Scientist: The target is a 5-oxoprolinase subunit B family protein from Pseudomonadota, possibly one domain of it: ICIRDRGKTIEIPVDYGGEYATDLPALCDLSGLSDREVVRIHHEATYRVFALGSAPGFGYLHGLDPRIYMPRKTVPSLKIPKGCVTIGGMQTGVAMLTGPNGWNSIGFATLEMFDPTLPSPAMMAPGDTVRFLPARIEL

The starting nanobody, numbered sequentially, is: QVQLQESGGGLVQAGGSLRLSCVASGRTDDLLGIVWFRQAPGKERKFVAAIVDGKPYYAESVKGRFTISRDNAKNTVHLQMNSLKPEDTAVYYCHSETIGGLDTYWGKGTQVTVSS

The two are predicted to dock like this:
């Protein structure tokens, strides 16, 4: 896979913790890290859009620190809201559809990442750089 | 298809050493890396160490005592565990995934028991 085509840099404000971080306690248990450390590690990394998923605008983001890898749930949550910032195995991403989802939610992003009224509807494209910016940390 | 096989567990006195191995076989080209987890009796699984793109990562509780390394020729990852403590007692699992987590693989685990 070639990532030599440098894309744009996308900065995504994230509310970490709070009501949408339903899987953060389990990630802390798995990693042996505090919630503050998990959040710091997640937002301080620089990510690359490896590929787009089937959901409109969803990007599989490469670059997750292995200390916060979290396997997908064997029994998916019945409803993960659109906007949840999630970890699925060794990758991270922002949920683009509300619904059943096996990824692990640690925060929430309100930024619209798919707008069909635009000439280029998806914000993310393969090769783009993504950084998460902590807008709020509620731990 | 990928299979992961751990070996090297056993009983050791506190302060001792063990060397765990994880051998990956099958179609290993798409794996993102090898991660070690451990699970003590009655407790949740915990991250121990990982090697991804040749770079090692460690849980704080094992940093300085454990060393992870990869032998690419033998498709094997080793976890050298020195200065073992009773709290290191657990079943140790190696784990990997393909890109996107579509295929996930776990070894059967190897028991490590550290006596006082």
């Amino acid at each position: 896979i070639c990532i030599r085509d440098r894309g744009k840099t996308i900065e995504i404000p994230v509310d970490y913790g709070g009501e949408y971080a339903t899987d953060l306690p389990a990630l802390c248990d798995l990693s042996g890290l505090s919630d503050r450390e998990v959040v710091r590690i997640h937002h301080e990394a620089t990510y690359r859009v490896f590929a787009l998923g089937s959901a409109p605008g969803f990007g599989y983001l490469h670059g997750l620190d292995p200390r916060i890898y979290m396997p997908r749930k064997t029994v998916p949550s019945l409803k993960i809201p659109k906007g949840c910032v999630t970890i699925g195995g060794m990758q991270t991403g922002v949920a683009m559809l509300t619904g059943p989802n096996g990824w692990n939610s640690i925060g929430f992003a309100t930024l619209e990442m798919f707008d069909p009224t635009l000439p280029s509807p998806a914000m993310m494209a393969p090769g783009d750089t993504v950084r998460f910016l902590p807008a709020r940390i509620e731990l | 298809q990928v299979q992961l096989q751990e070996s090297g567990g056993g009983l050791v006195q506190a302060g001792g050493s063990l060397r765990l191995s994880c051998v990956a076989s099958g179609r290993t080209d798409d794996l993102l890396g090898i991660v070690w987890f451990r699970q003590a009796p009655g407790k949740e699984r915990k991250f121990v160490a990982a090697i991804v793109d040749g770079k090692p990562y460690y849980a704080e509780s094992v940093k300085g005592r454990f060393t992870i390394s990869r032998d690419n020729a033998k498709n094997t990852v080793h976890l050298q565990m020195n200065s073992l403590k009773p709290e290191d007692t657990a079943v140790y699992y190696c784990h990997s995934e393909t890109i996107g987590g579509l295929d996930t693989y776990w070894g059967k685990g190897t028991q490590v028991t550290v006596s006082s």

Colleague: All structures and binding effects here are predicted from models, not measured.

Scientist: The binder's His95 grazes target Pro71 and Met90. Is the His95Lys variant a weaker or stronger partner?

Colleague: Much weaker, the prediction says. No reliable binding arrangement emerges, perhaps because a positive charge sits badly beside those nonpolar residues.

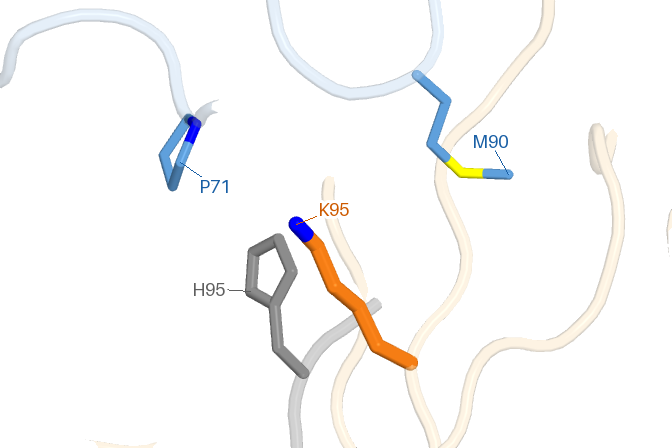
His95Lys near target Pro71 and Met90, with the old side chain gray, the new one orange and target residues blue. The close-ups each come from a single predicted structure, whose polar contacts are dashed; the description keeps to bonds found in a majority of the models.

Scientist: Leu32 rests on target Met90, and Ala50 brushes target Pro66. How does Leu32Pro/Ala50Ser alter recognition?

Colleague: Predicted recognition worsens sharply, with no convincing placement. Proline may distort the CDR1 loop, though either mutation could be responsible.

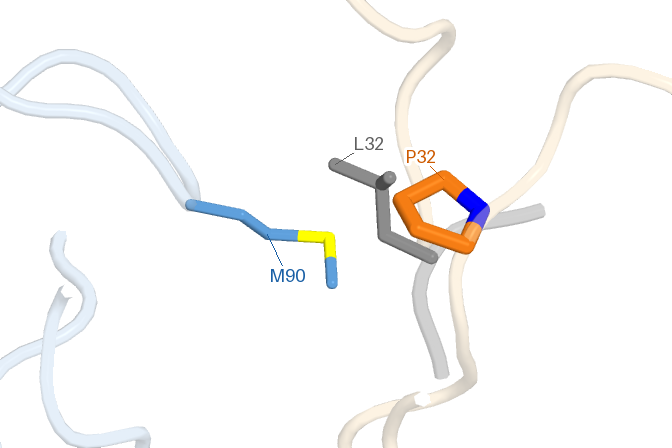
Leu32Pro beside target Met90.

Scientist: Is Leu32Val alone, at that Met90 contact, likely to harm binding?

Colleague: No, it is predicted to help, and becomes the parent sequence. Valine keeps the contact, and binder Ala50 settles against target Pro66, although binder Gly100 loses a backbone hydrogen bond to target Gln91. The smaller side chain may allow closer seating.

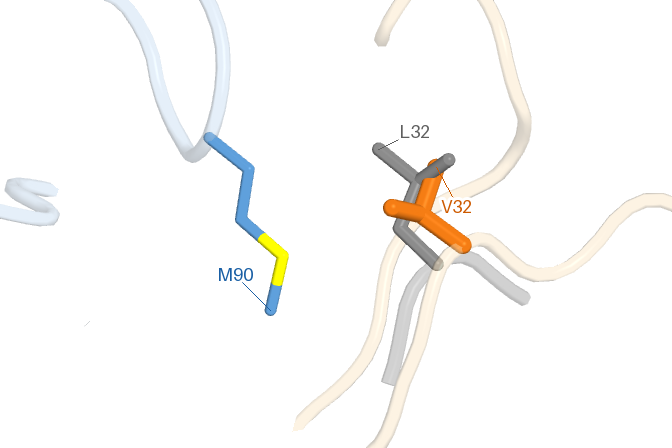
Leu32Val beside target Met90.

Scientist: Tyr57 lies against target Asp65 and Pro66, and Gly101's backbone hydrogen-bonds to target Arg72. Can you help me understand the effect of Tyr57Lys/Gly101Ile?

Colleague: Modelled recognition suffers badly. Lysine forms a salt bridge with Asp65 but approaches target Arg67, which may repel it. Isoleucine loses the Arg72 bond, and the binder's framework loses contacts with target Leu30 and Pro71.

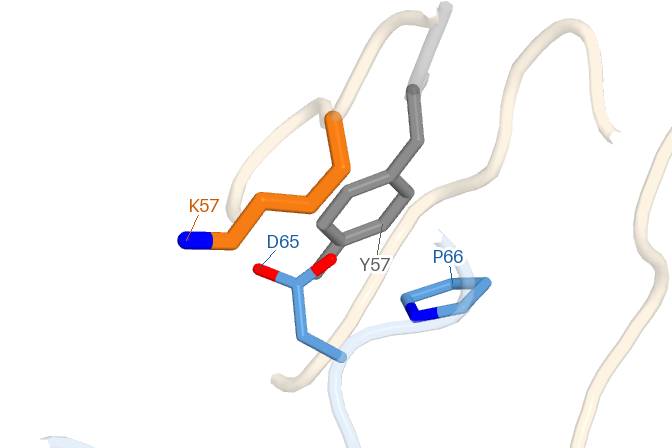
Tyr57Lys with target Asp65 and Pro66.

Scientist: Ala50 and Tyr57 both meet target Pro66. Does Ala50Asn/Tyr57Arg strengthen or weaken the complex?

Colleague: It is predicted to weaken it. Asparagine hydrogen-bonds to target Tyr69, and arginine to the backbone of target Gly63 and Leu64. But the binder shifts and its framework lets go of target Asp29 and Leu30, which probably outweighs those gains.

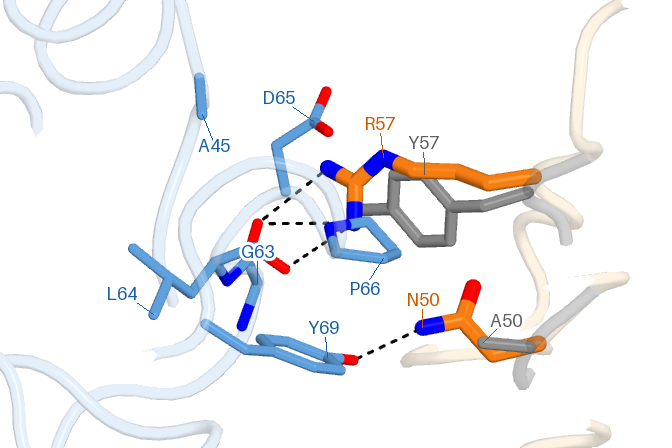
Ala50Asn/Tyr57Arg, with the old binder overlaid on the new pose, among target Gly63, Leu64, Asp65, Pro66 and Tyr69.

Scientist: Gly33 skims target Met90, while Glu97 contacts target Gly89 and Met90 and hydrogen-bonds to the latter's backbone. True or false: Gly33Leu/Glu97Val binds less tightly than the parent sequence.

Colleague: True, as modelled. Both new residues touch target Tyr69, and leucine reaches Met90. That added packing may not repay the loss of Glu97's contacts and binder Gly101's bond to target Arg72.

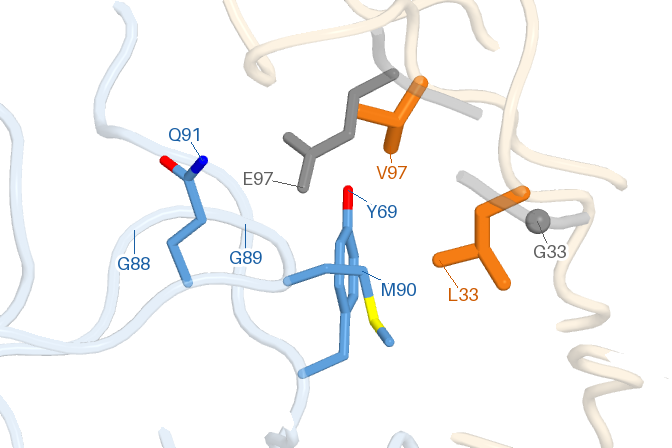
Gly33Leu/Glu97Val with target Tyr69, Gly89 and Met90.

Scientist: Tyr57 covers target Asp65 and Pro66, and Ile99 leans on target Phe50. Is Tyr57Lys/Ile99Glu a weaker or stronger partner?

Colleague: Weaker, by prediction. Lysine again pairs with Asp65 close to target Arg67. Glutamate still touches Phe50 and adds a backbone bond to target His62, but a charge may suit that aromatic neighbour poorly. Either mutation could be costly.

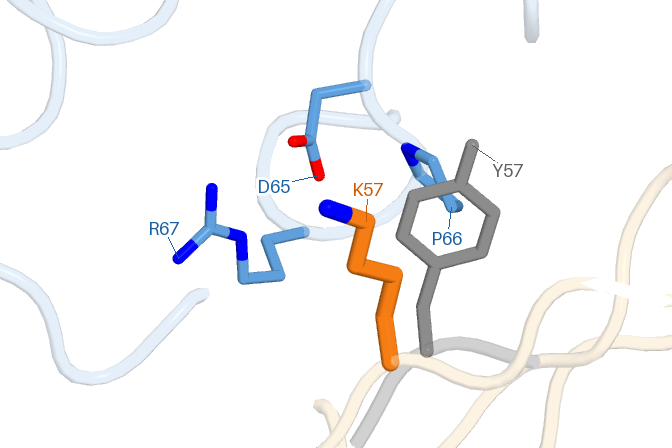
Tyr57Lys with target Asp65, Pro66 and Arg67.

Scientist: Val32 touches target Met90, and Gly100's backbone bonds to target Arg72. How does Val32Trp/Gly100Ser alter recognition?

Colleague: Predicted recognition improves greatly, making this the parent sequence. Tryptophan spans target Pro66, Tyr69 and Met90, serine's backbone bonds to target Gln91, and binder Glu97 gains a hydrogen bond to Tyr69. The broad ring plausibly fills a hydrophobic patch, though serine may share the credit.

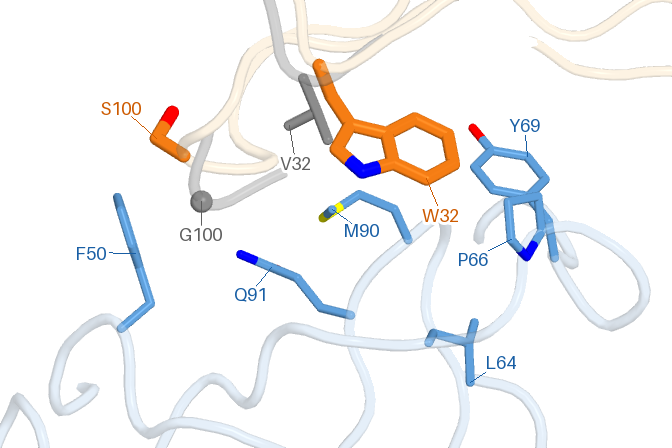
Val32Trp/Gly100Ser with target Pro66, Tyr69, Met90 and Gln91.

Scientist: Ala50 sits against target Pro66, and His95 now packs against and hydrogen-bonds to target Tyr69. Is Ala50Asn/His95Arg likely to be harmful?

Colleague: Yes, very harmful in the prediction, which finds no dependable complex. Arginine at 95 echoes the earlier lysine, suggesting trouble with long, positive side chains, but asparagine may contribute.

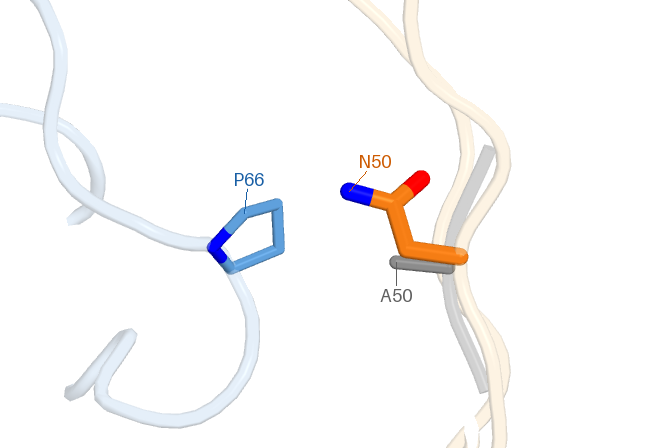
Ala50Asn beside target Pro66, with the variant overlaid on the earlier design's pose.

Scientist: Glu97 engages target Tyr69, Gly89 and Met90, and Ile99 meets target Phe50. What does Glu97Ser/Ile99Val do to recognition?

Colleague: It looks essentially the same in the model, so the parent sequence stays. Serine only grazes Tyr69, while valine moves to target His62 and Gln91. New contacts from binder Ser100 and Leu102 to target Arg72 may compensate.

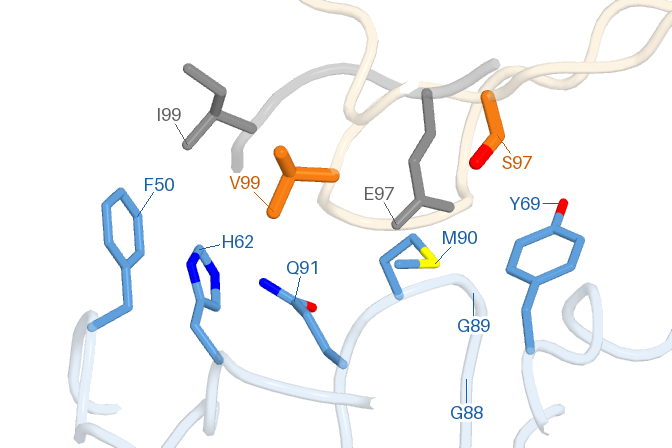
Glu97Ser/Ile99Val with target Phe50, His62, Tyr69, Met90 and Gln91.

Scientist: Tyr57 now spans target Asp65, Pro66 and Arg67, while Gly101 skims target Arg72 and Gln91. Does Tyr57Gly/Gly101Asp strengthen or weaken the complex?

Colleague: It weakens the modelled complex greatly. Glycine hardly reaches the target, and aspartate finds no lasting partner. The binder shifts, and its Trp32 leaves target Pro66 and Tyr69, perhaps because the tyrosine ring helped hold it in place.

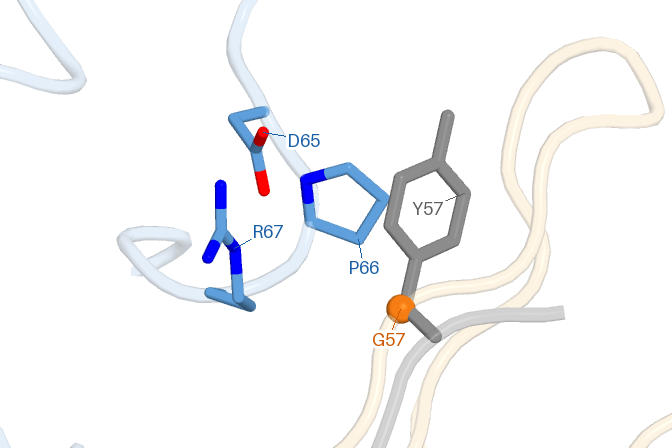
Tyr57Gly with target Asp65, Pro66 and Arg67.

Scientist: Tyr58 only brushes target Arg67. True or false: Tyr58Met binds less tightly than the parent sequence.

Colleague: False; predicted binding is roughly equal, and it isn't kept. Methionine makes the same glancing contact, so this position seems peripheral.

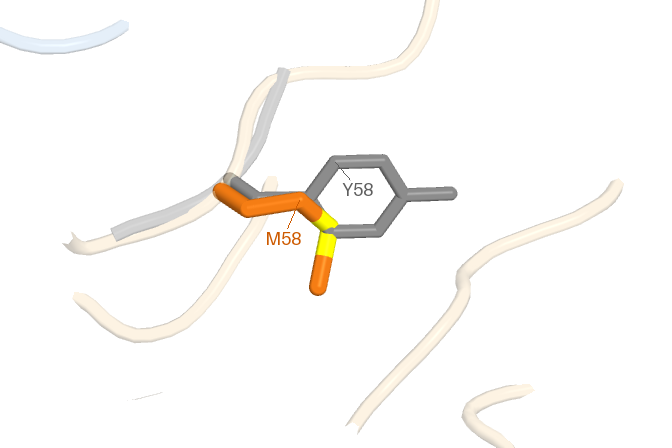
Tyr58Met, with no target residue close enough to be drawn.

Scientist: Ile99 rests on target Phe50. Is Ile99Trp a weaker or stronger partner?

Colleague: Weaker, the model suggests. Tryptophan trades Phe50 for target His62 and a backbone bond to target Gln91. Its bulk may unsettle neighbours: binder Trp32 loses target Pro66, and binder Glu97 stops packing against target Gly89 and Met90.

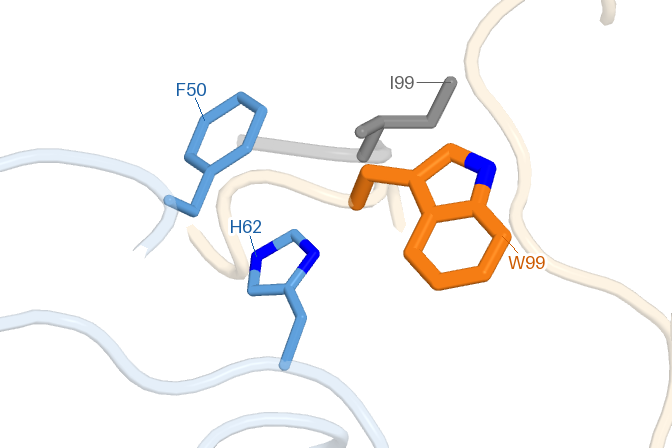
Ile99Trp with target Phe50 and His62.

Scientist: Trp32 and Glu97 share target Tyr69 and Met90, reaching target Pro66 and Gly89 respectively. How does Trp32Phe/Glu97Thr alter recognition?

Colleague: Computed recognition worsens. Phenylalanine keeps Tyr69 and Met90 but misses Pro66, and threonine retains only packing against Tyr69. Both are smaller, so reduced coverage is a plausible cause.

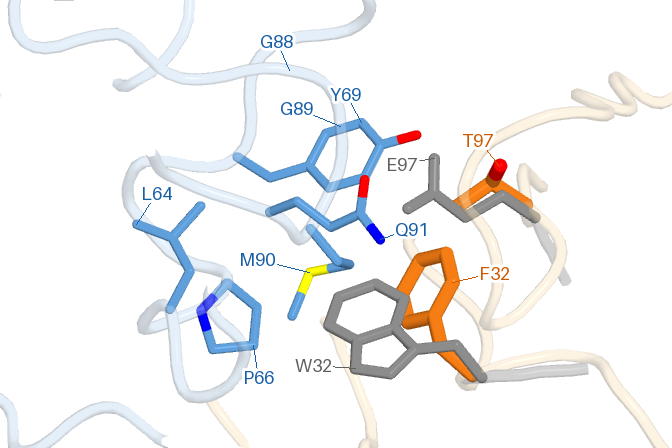
Trp32Phe/Glu97Thr with target Pro66, Tyr69, Gly89 and Met90.

Scientist: Tyr57 covers target Asp65 through Arg67, and Ile99 touches target Phe50. Is Tyr57Leu/Ile99Leu likely to be harmful?

Colleague: Yes, severely so by prediction, with no trustworthy arrangement to inspect. Leucine may be a poor substitute for the flat tyrosine ring, but the two mutations can't be separated.

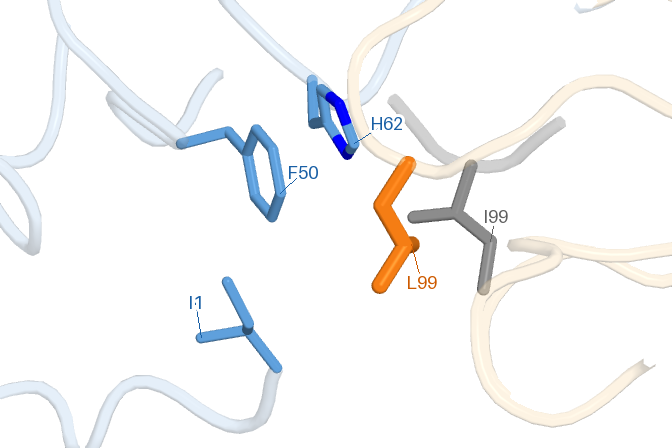
Ile99Leu with target Ile1, Phe50 and His62.

Scientist: Gly101 grazes target Arg72 and Gln91, and Leu102 has no consistent contact. What effect does Gly101Gln/Leu102Met have on recognition?

Colleague: Predicted recognition improves, and this becomes the parent sequence. Glutamine finds no regular partner, but methionine lies against target Tyr60 and Gln91, with its backbone bonded to Arg72. Binder Glu97 gains a salt bridge to Arg72, and binder Ile99 reaches target Met90. Together the mutations may seat CDR3 better, despite binder Ala50 and Ser100 each losing a contact.

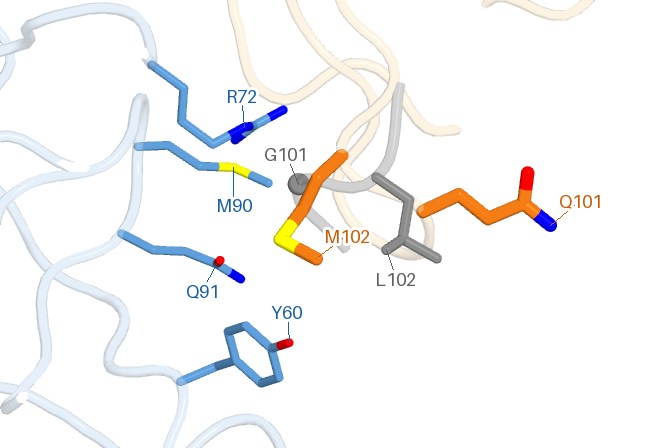
Gly101Gln/Leu102Met with target Tyr60, Arg72, Met90 and Gln91.

Scientist: Trp32 bridges target Pro66, Tyr69 and Met90. Does Trp32Leu strengthen or weaken the complex?

Colleague: It weakens it, in the prediction. Leucine keeps only Met90, and binder Glu97 loses its Tyr69 hydrogen bond and its salt bridge to target Arg72. This single mutation suggests that tryptophan both covers the patch and supports CDR3.

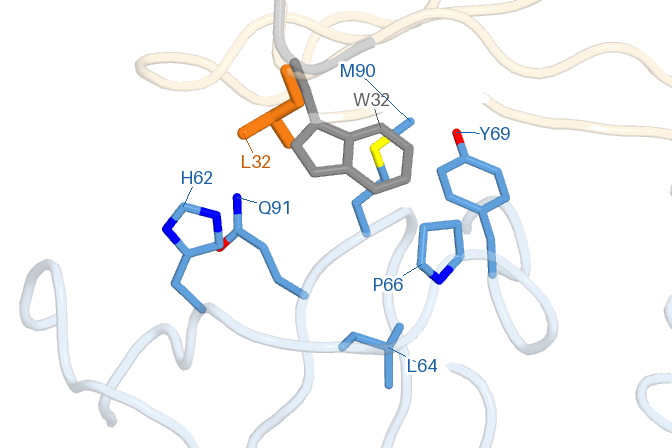
Trp32Leu with target Pro66, Tyr69 and Met90.

Scientist: His95 packs against and hydrogen-bonds to target Tyr69. True or false: His95Leu binds less tightly than the parent sequence.

Colleague: False; computed binding is about equal, so the parent sequence stands. Leucine keeps the packing without the hydrogen bond, suggesting that an uncharged side chain of similar size suffices.

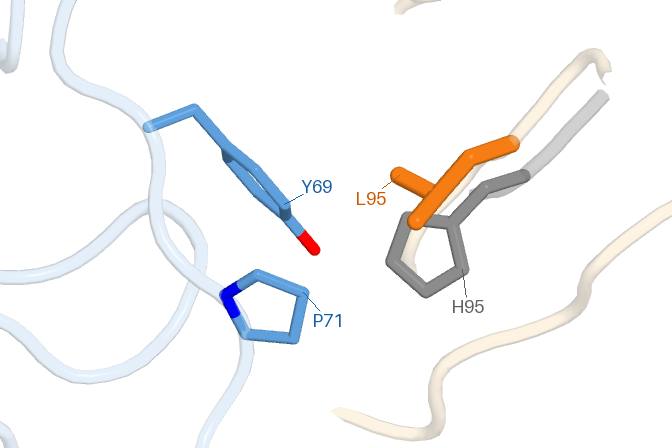
His95Leu with target Tyr69 and Pro71.

Scientist: Which design comes out best overall?

Colleague: The one carrying Leu32Trp/Gly100Ser/Gly101Gln/Leu102Met, predicted to bind far better than the start, with a confidently modelled interface: QVQLQESGGGLVQAGGSLRLSCVASGRTDDLWGIVWFRQAPGKERKFVAAIVDGKPYYAESVKGRFTISRDNAKNTVHLQMNSLKPEDTAVYYCHSETISQMDTYWGKGTQVTVSS

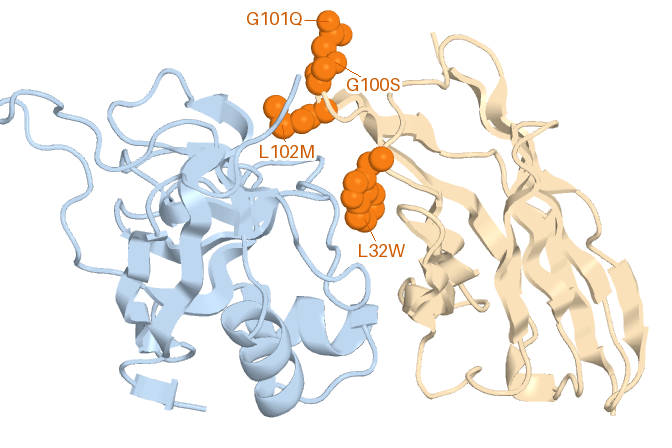
The final complex, with the target pale blue, the binder pale orange and side chains that differ from the start as orange spheres.

Scientist: What does this target want from a binder?

Colleague: The predictions favor tryptophan at binder position 32, across target Pro66, Tyr69 and Met90, and tyrosine at 57, along target Asp65 through Arg67. In CDR3 they favor histidine or leucine at 95, a modest hydrophobic residue at 99, and Met102, introduced alongside Gln101, against target Tyr60 and Gln91. Glu97 links target Tyr69, Met90 and Arg72, although serine was tolerated alongside Val99. The binder's framework residues Phe37, Lys46 and Phe47 should keep their hold on target Asp29 and Leu30.

The predictions discourage positive charge at 95, tryptophan at 99 and shrinking Trp32. Every variant replacing Tyr57 also fares worse, though each carries a second mutation. New polar contacts seem a poor trade when they displace the existing packing.